The starting design is an 86-residue minibinder that lies along a cupin from Chloroflexota, holding it with an extended N-terminal segment and two helices. Every structure and outcome here is computed, and nothing has been measured.

Target sequence: MAVKQDVVTITRWTGGQHPSISAINRLMNKEGLTPYLWSHSPNTRQAVRSHGYHKVLYVAEGSVEVILPDSNQRVVLRRGDRLDVPAGVRHGLHVGSGGAKCIEAALRPIR

Starting binder: NEEEIVEVDMSNPENGKAFQKGMDDFLQFQKEYRKIAEENAGKSPAVRAAALDKKLQKFKKLLKKKGLLTPAMQKMLALFARQVNQ

Folding the sequences together gives this model.
């Protein structure tokens, strides 16, 4: 029997002020990650792909829509939201109309 | 605060491709680099630093050979090495 699993984990920001890029960077460094900041033009699309590693992503500015074709889901991530994509999970990203800056890092795969 | 973060403009797809392709090798390097740091923790700082630098330079040569040693990746390596050496 196939086991249904959550494809990704989304952790919404619930604090009063949205975190700064510096705050997110410090938080990820404390977790032992080595993050980098990427930016993308409005309304661009990153093609569906998967990675051999676990991906952590925070939205630092703007918004992205994460596309999960294997579960037929679409979820919008906004400033402060965190996405965890396990190794092997296919996902795409559609950048919102205001563009996006995201802070991303890779973790050892969960085996 | 001078907390550095590498920035990659993904609007240039060639820029992002090389960086992303290097991430698998980078993760394996991180594991091995940390192991060397741990194995040399009881040795003098100079011996530990030399062992770590040897690993770092070997990895840079590997990435350069693959065409993956971009300026962004070089900064990533520098930041990571600093984290471990602190």
């Amino acid at each position: 029997m196939a086991v249904k699993q959550d494809v990704v984990t989304i952790t919404r920001w619930t604090g009063g002020q949205h975190p700064s890029i510096s705050a997110i960077n410090r938080l990820m460094n404390k977790e032992g990650l080595t993050p980098y900041l990427w930016s993308h033009s409005p309304n661009t699309r990153q093609a569906v792909r998967s990675h051999g590693y676990h991906k952590v992503l925070y939205v630092a500015e703007g918004s992205v829509e994460v596309i999960l074709p294997d579960s037929n889901q679409r979820v919008v991530l906004r400033r402060g939201d965190r996405l965890d994509v396990p190794a092997g999970v296919r996902h795409g990203l559609h950048v919102g109309s205001g563009g996006a800056k995201c802070i991303e890092a890779a973790l050892r795969p969960i085996r | 605060n001078e907390e550095e973060i590498v920035e990659v403009d993904m609007s240039n797809p060639e820029n992002g491709k090389a960086f992303q392709k290097g991430m698998d090798d980078f993760l394996q390097f991180q594991k091995e680099y940390r192991k060397i740091a741990e194995e040399n923790a009881g040795k003098s700082p100079a011996v530990r630093a030399a062992a770590l630098d040897k690993k770092l330079q070997k990895f840079k040569k590997l990435l350069k050979k693959k065409g993956l040693l971009t300026p962004a990746m070089q900064k990533m390596l520098a930041l990571f090495a600093r984290q471990v050496n602190q």

Binder V6, V8 and M10 pair their backbones with a target strand at L37 and S39, while I5 tucks in beside it and E3 forms a salt bridge with target R26. The binder's first helix crosses target T34, Y36, Y53 and A106, and its third brings M76 and Q83 up to target T34. Each mutant is made from the incumbent, the best design so far, and compared with it. Changes are always in the binder.

## Mutant 1: E4S/I5V

In the N-terminal loop, E4 hydrogen-bonds through its backbone to target N25, and I5 nestles among target N25, P35, Y36, L37 and I103. E4S/I5V underperforms in silico and is dropped. Serine keeps the backbone bond, but valine no longer reaches target P35 or I103. Looser packing may contribute, though the two changes cannot be separated.

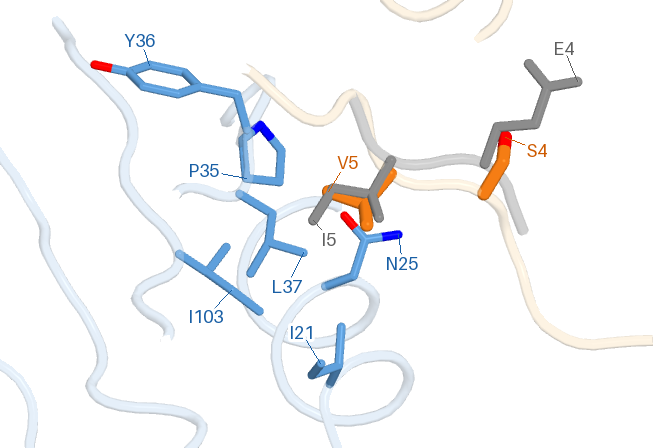
E4S/I5V near target N25, P35, L37 and I103, with old side chains gray, new ones orange and target residues blue. Only one of the repeated predictions is pictured each time, with dashes for its possible hydrogen bonds; a bond that most other predictions lack is treated as absent in the text.

## Mutant 2: I5V/D24V

The same shortening of I5 now accompanies a change at D24, which rests against target Y53 from the first helix. The pair ties with the start, which remains the incumbent. V24 meets target G52, binder M23 picks up target A106, and the backbone bonds to target S39 disappear. V5 loses the same contacts as before, so either D24V compensates or E4S had a part in the previous setback.

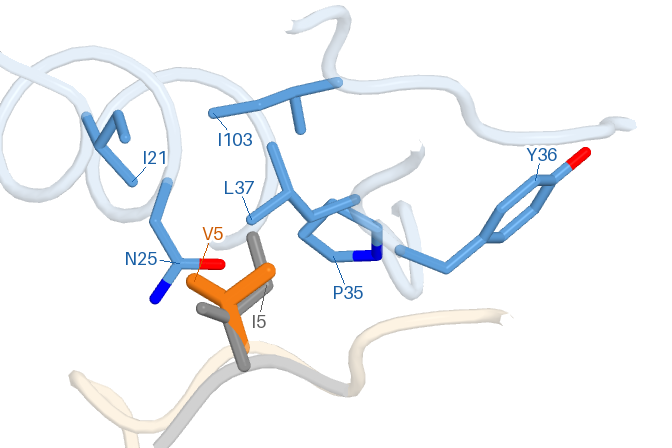
I5V among target N25, P35, Y36, L37 and I103.

## Mutant 3: E3D/V6A

Two loop residues shrink: E3, the partner of target R26, and V6, whose backbone pairs with target L37. This mutant outperforms the start in silico and becomes the incumbent. Both interactions survive, as aspartate keeps the charge and backbone pairing needs no large side chain. The contacts do not explain the gain or assign it to either change.

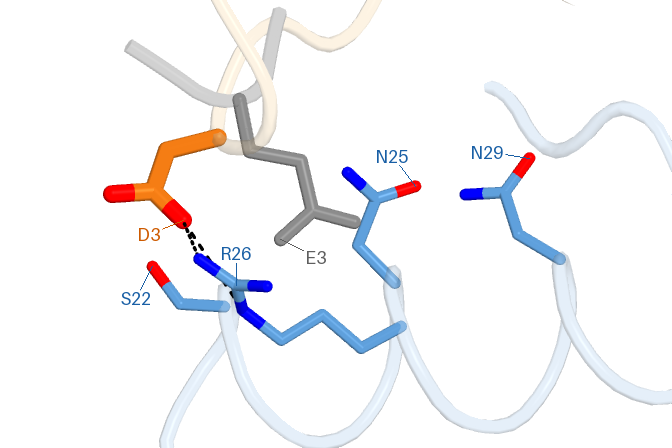
E3D beside target S22, N25, R26 and N29.

## Mutant 4: R34W

R34, late in the first helix, only grazes target G32 in the incumbent. With tryptophan there, the result is about level, and arginine stays. The indole leans on target R108 and binder E2 gains a backbone bond to target N25, but extra contact at these margins apparently adds little.

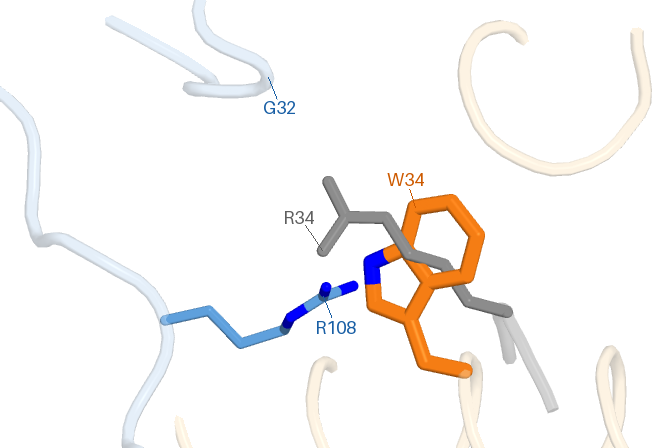
R34W with target G32 and R108.

## Mutant 5: F19Y

F19Y adds a hydroxyl to a first-helix ring that lies against target Y36. It makes no appreciable difference and is not kept. Tyrosine preserves the contact, suggesting that either ring serves, while target Y36 gains binder V8 as a neighbour and loses binder M23.

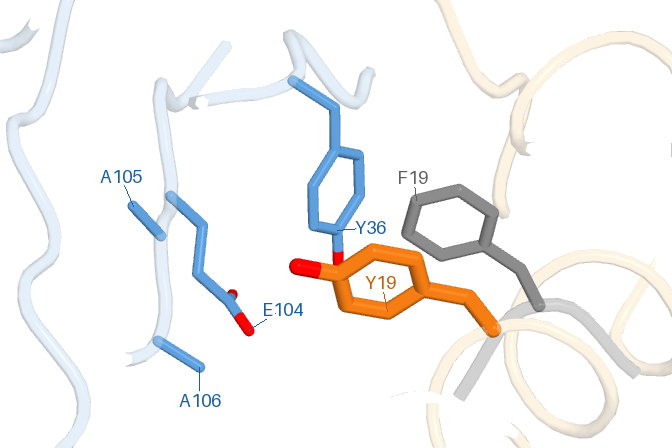
F19Y near target Y36, E104 and A106.

## Mutant 6: Q30S

Q30 reaches from the first helix to hydrogen-bond with target T34. Shortened to serine, it matches the incumbent without replacing it. S30 has no lasting partner, and binder F80 settles against target T34. The hydrogen bond seems dispensable, or at least easily offset.

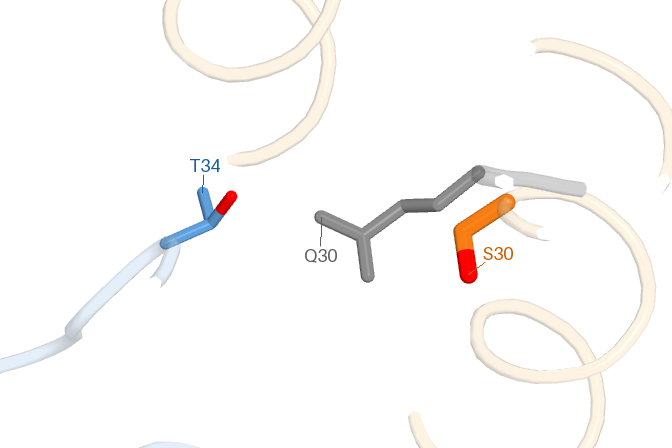
Q30S opposite target T34.

## Mutant 7: A6W/V8K

A6 and V8 both pair with the backbone of target L37, and V8 also with that of S39. A6W/V8K underperforms badly in silico and is discarded. The binder can no longer be placed reliably, so there are no new contacts to read. A bulky indole or a long, charged lysine could disturb the strand pairing, and either might be responsible.

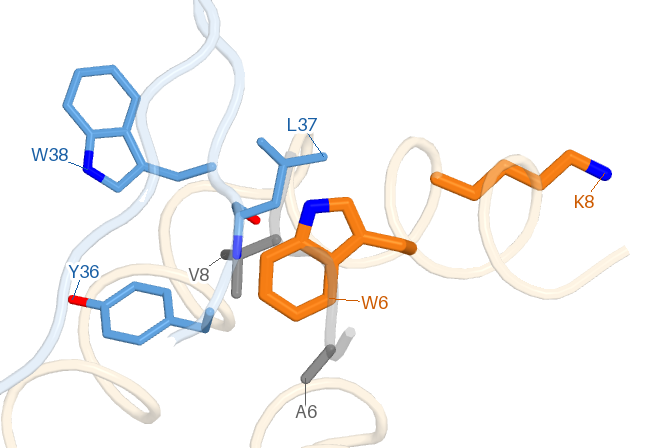
A6W/V8K laid onto the incumbent's pose, beside target Y36, L37 and W38.

## Mutant 8: D9E/L27V

D9, in the binder's strand, just brushes target S39, while L27 in the first helix sits on target Y53 and A106. In silico, D9E/L27V underperforms by a wide margin, and the incumbent stands. No dependable pose emerges to explain why. Valine is less comfortable in a helix than leucine, but the longer acid could equally upset the strand's local geometry.

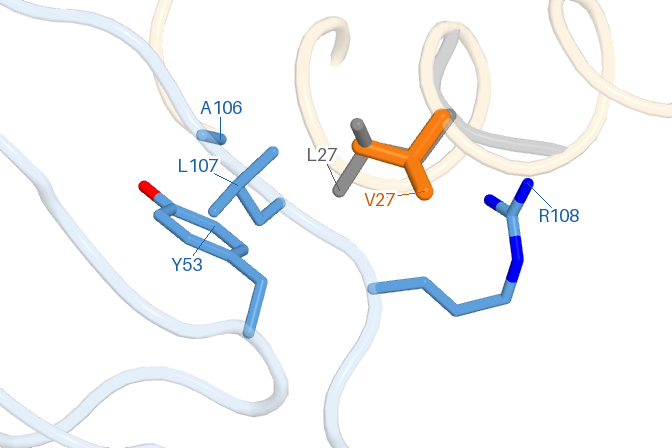
L27V overlaid on the incumbent's pose, near target Y53, A106, L107 and R108.

## Mutant 9: M10V/L27D

M10 lies against target W38 and H40 and pairs with the backbone of S39. It becomes valine, while L27, over target Y53 and A106, becomes an acid. The combination underperforms in silico and is set aside. V10 retains its partners, but D27 loses target A106, and binder Q30 releases target T34. A carboxylate on a largely nonpolar patch is a plausible cost, though the smaller residue at binder position 10 may share the blame.

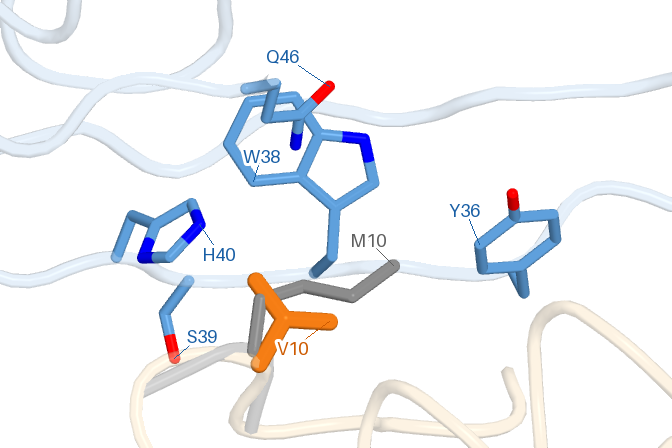
M10V against target W38, S39 and H40.

## Mutant 10: E4L

E4 engages target N25 through its backbone. Leucine here leaves the standing unchanged and is not carried forward. The bond persists, as one would expect of a main-chain contact. Binder D3 loses its salt bridge to target R26 with no evident net penalty, so that pairing may not be essential.

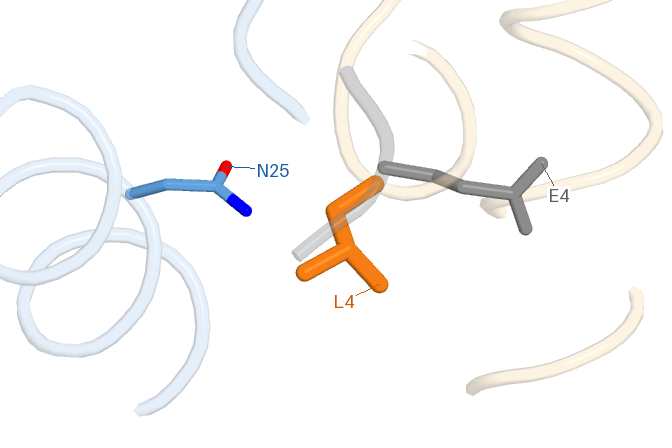
E4L next to target N25.

## Mutant 11: E2H

Near the tip of the chain, E2 makes only glancing contact with target N25. E2H comes out even, so the incumbent holds. Histidine finds no stable partner on the target, which fits a position that is probably mostly in solvent.

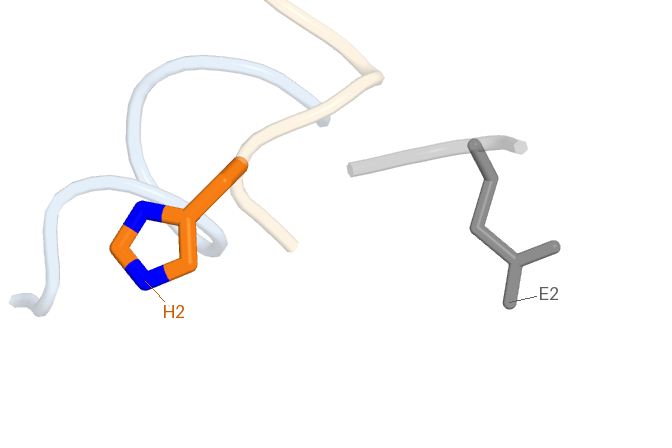
E2H, with the old binder laid onto the new pose and no target residue near enough to draw.

## Mutant 12: Q20R/F26A

In the first helix, Q20 skims target Y36, R49, H51 and E104, and F26 rests on target T34. Q20R/F26A performs on a par with the incumbent and is not adopted. R20 sits near the like charge of target R49, A26 falls out of contact, and binder M23 and M76 leave target Y36. These all look like costs, so the contacts do not account for the tie.

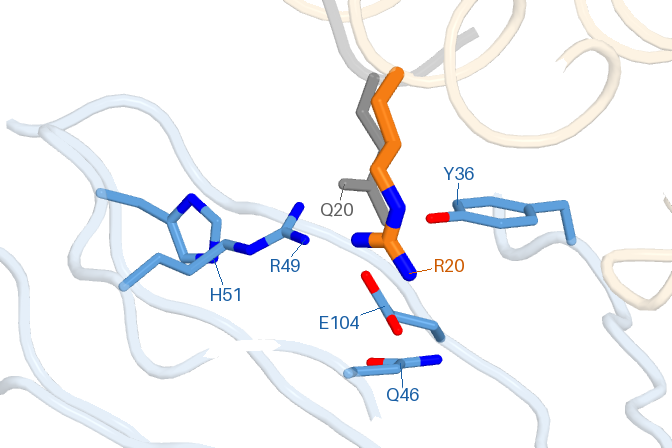
Q20R among target Y36, R49, H51 and E104.

## Mutant 13: D24A/L27I

D24 lightly touches target G52 and Y53, and a helical turn later L27 covers target Y53 and A106. Changing them to alanine and isoleucine gives a draw, and neither is retained. A24 makes no consistent contact, while I27 keeps both of leucine's partners. This patch seems to accept another nonpolar shape, even a beta-branched one, so branching alone is a poor explanation for D9E/L27V.

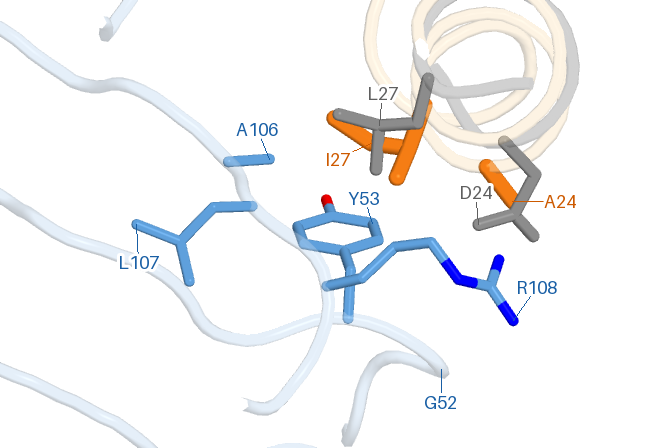
D24A/L27I facing target G52, Y53 and A106.

## Mutant 14: Q30Y/M76T

Both positions converge on target T34: Q30 hydrogen-bonds to it, and M76 spans it and target Y36 from the third helix. Q30Y/M76T underperforms the incumbent in silico and goes no further. Y30 only skirts target G32 and L107 to P109, T76 scarcely reaches methionine's partners, and binder L27 loses target A106. A short polar residue may leave the surface poorly covered, or the tyrosine may displace the first helix.

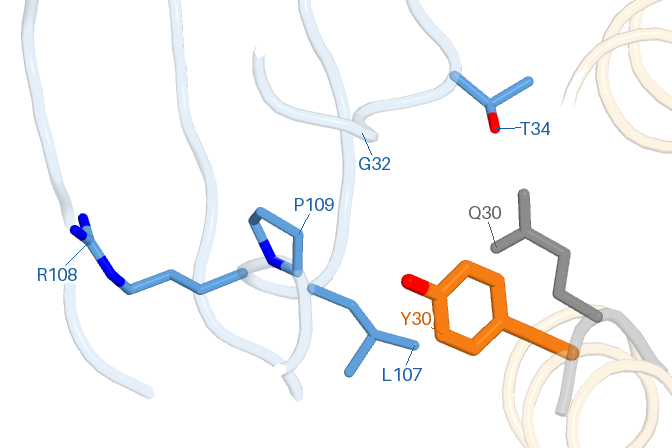
Q30Y near target G32, T34, R108 and P109.

## Mutant 15: L27A

On its own, L27A trims the side chain on target Y53 and A106 to a methyl group. It outperforms in silico and takes over as incumbent. A27 still touches target Y53 but gives up A106, and binder Q30 lets go of target T34. Meanwhile binder D24 forms a salt bridge with target R49, and F80 meets target T34. A small nonpolar residue that favors helix may let the first helix seat better, without the charge that aspartate brought.

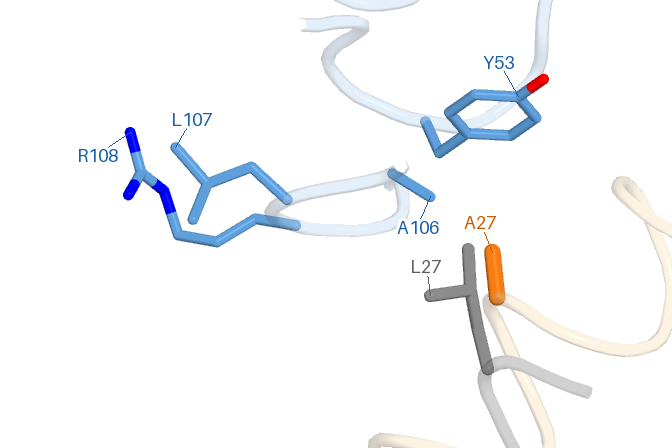
L27A over target Y53, A106, L107 and R108.

## Mutant 16: A6V/K31V

A6 pairs with the backbone of target L37. K31, in the first helix, lies along target P109 and R111 and hydrogen-bonds to the latter's backbone. Valine at both positions neither gains nor loses ground, and the incumbent stays. V6 adds contact with target Y36, V31 keeps only target P109, and the bridge from binder D24 to target R49 breaks. Gains and losses may simply cancel.

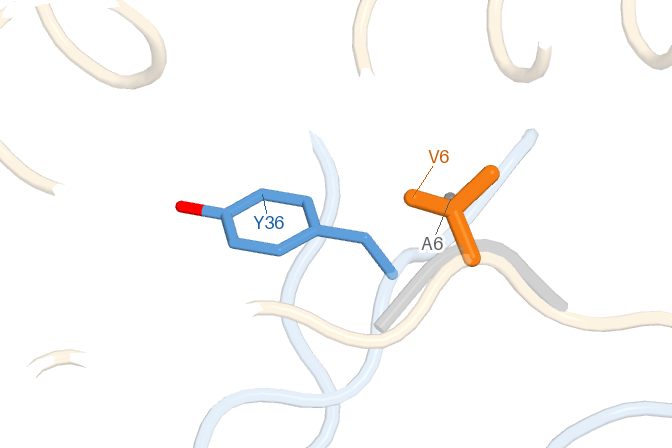
A6V beside target Y36.

## Mutant 17: D3H/D9E

D3H removes the acid paired with target R26, and D9E again lengthens the residue at the fringe of target S39. The mutant underperforms severely in silico and is rejected. It has no trustworthy pose to inspect. Suspicion falls on D9E, since both mutants carrying it fare this way, whereas E4L loses the same salt bridge harmlessly. Still, D9E has not been tested alone.

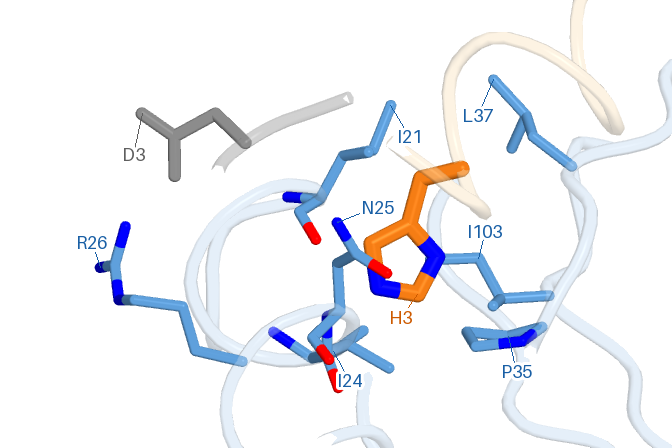
D3H superposed on the incumbent's pose, near target N25, R26 and P35.

## Mutant 18: N15E/M76L

N15, early in the first helix, has no regular contact with the target, while M76 covers target T34 and Y36. Together, N15E/M76L outperforms the incumbent in silico, and both changes are kept. E15 remains clear of the target, L76 keeps methionine's partners, and binder S11 loses its hydrogen bonds to target S41. The less flexible leucine may fit the same surface more economically, or glutamate may stabilize the start of the helix, but the contacts cannot decide between them.

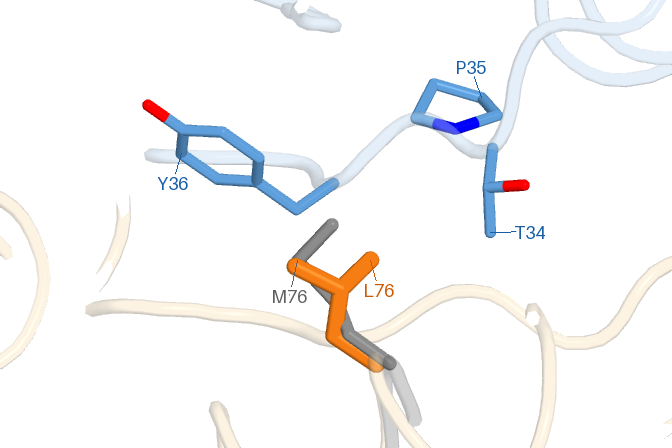
M76L against target T34, P35 and Y36.

## The resulting design

The best design overall carries E3D/V6A/N15E/L27A/M76L. It far outperforms the start in silico, and its interface is predicted with confidence.

Final binder: NEDEIAEVDMSNPEEGKAFQKGMDDFAQFQKEYRKIAEENAGKSPAVRAAALDKKLQKFKKLLKKKGLLTPAMQKLLALFARQVNQ

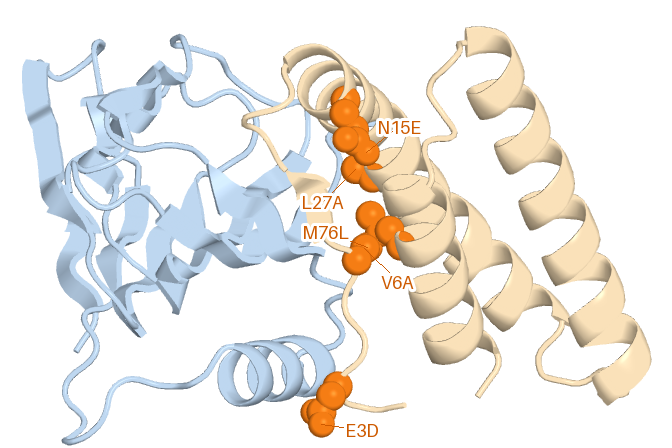
The whole final complex, with the target pale blue, the binder pale orange and the side chains that differ from the start as orange spheres.

The predictions favor a binder that pairs its backbone with target L37 and S39 through positions 6, 8 and 10. Nonpolar side chains flank that pairing, with binder I5 reaching target P35 and I103, and M10 lying on target W38 and H40. Alanine or valine suits binder position 6, and V8 and D9 are best left alone. The best design also has aspartate at position 3, facing target R26.

On the helices, the models favor nonpolar cover for target T34, Y36 and Y53, supplied by binder F19, M23, L76 and F80, with alanine preferred to leucine at position 27. Binder positions 2, 24 and 34 appear more forgiving. The things to avoid, each seen only in paired changes, are bulk or charge at binder positions 6 and 8, glutamate at 9, an acid at 27, and a large ring at 30 combined with a short polar residue at 76.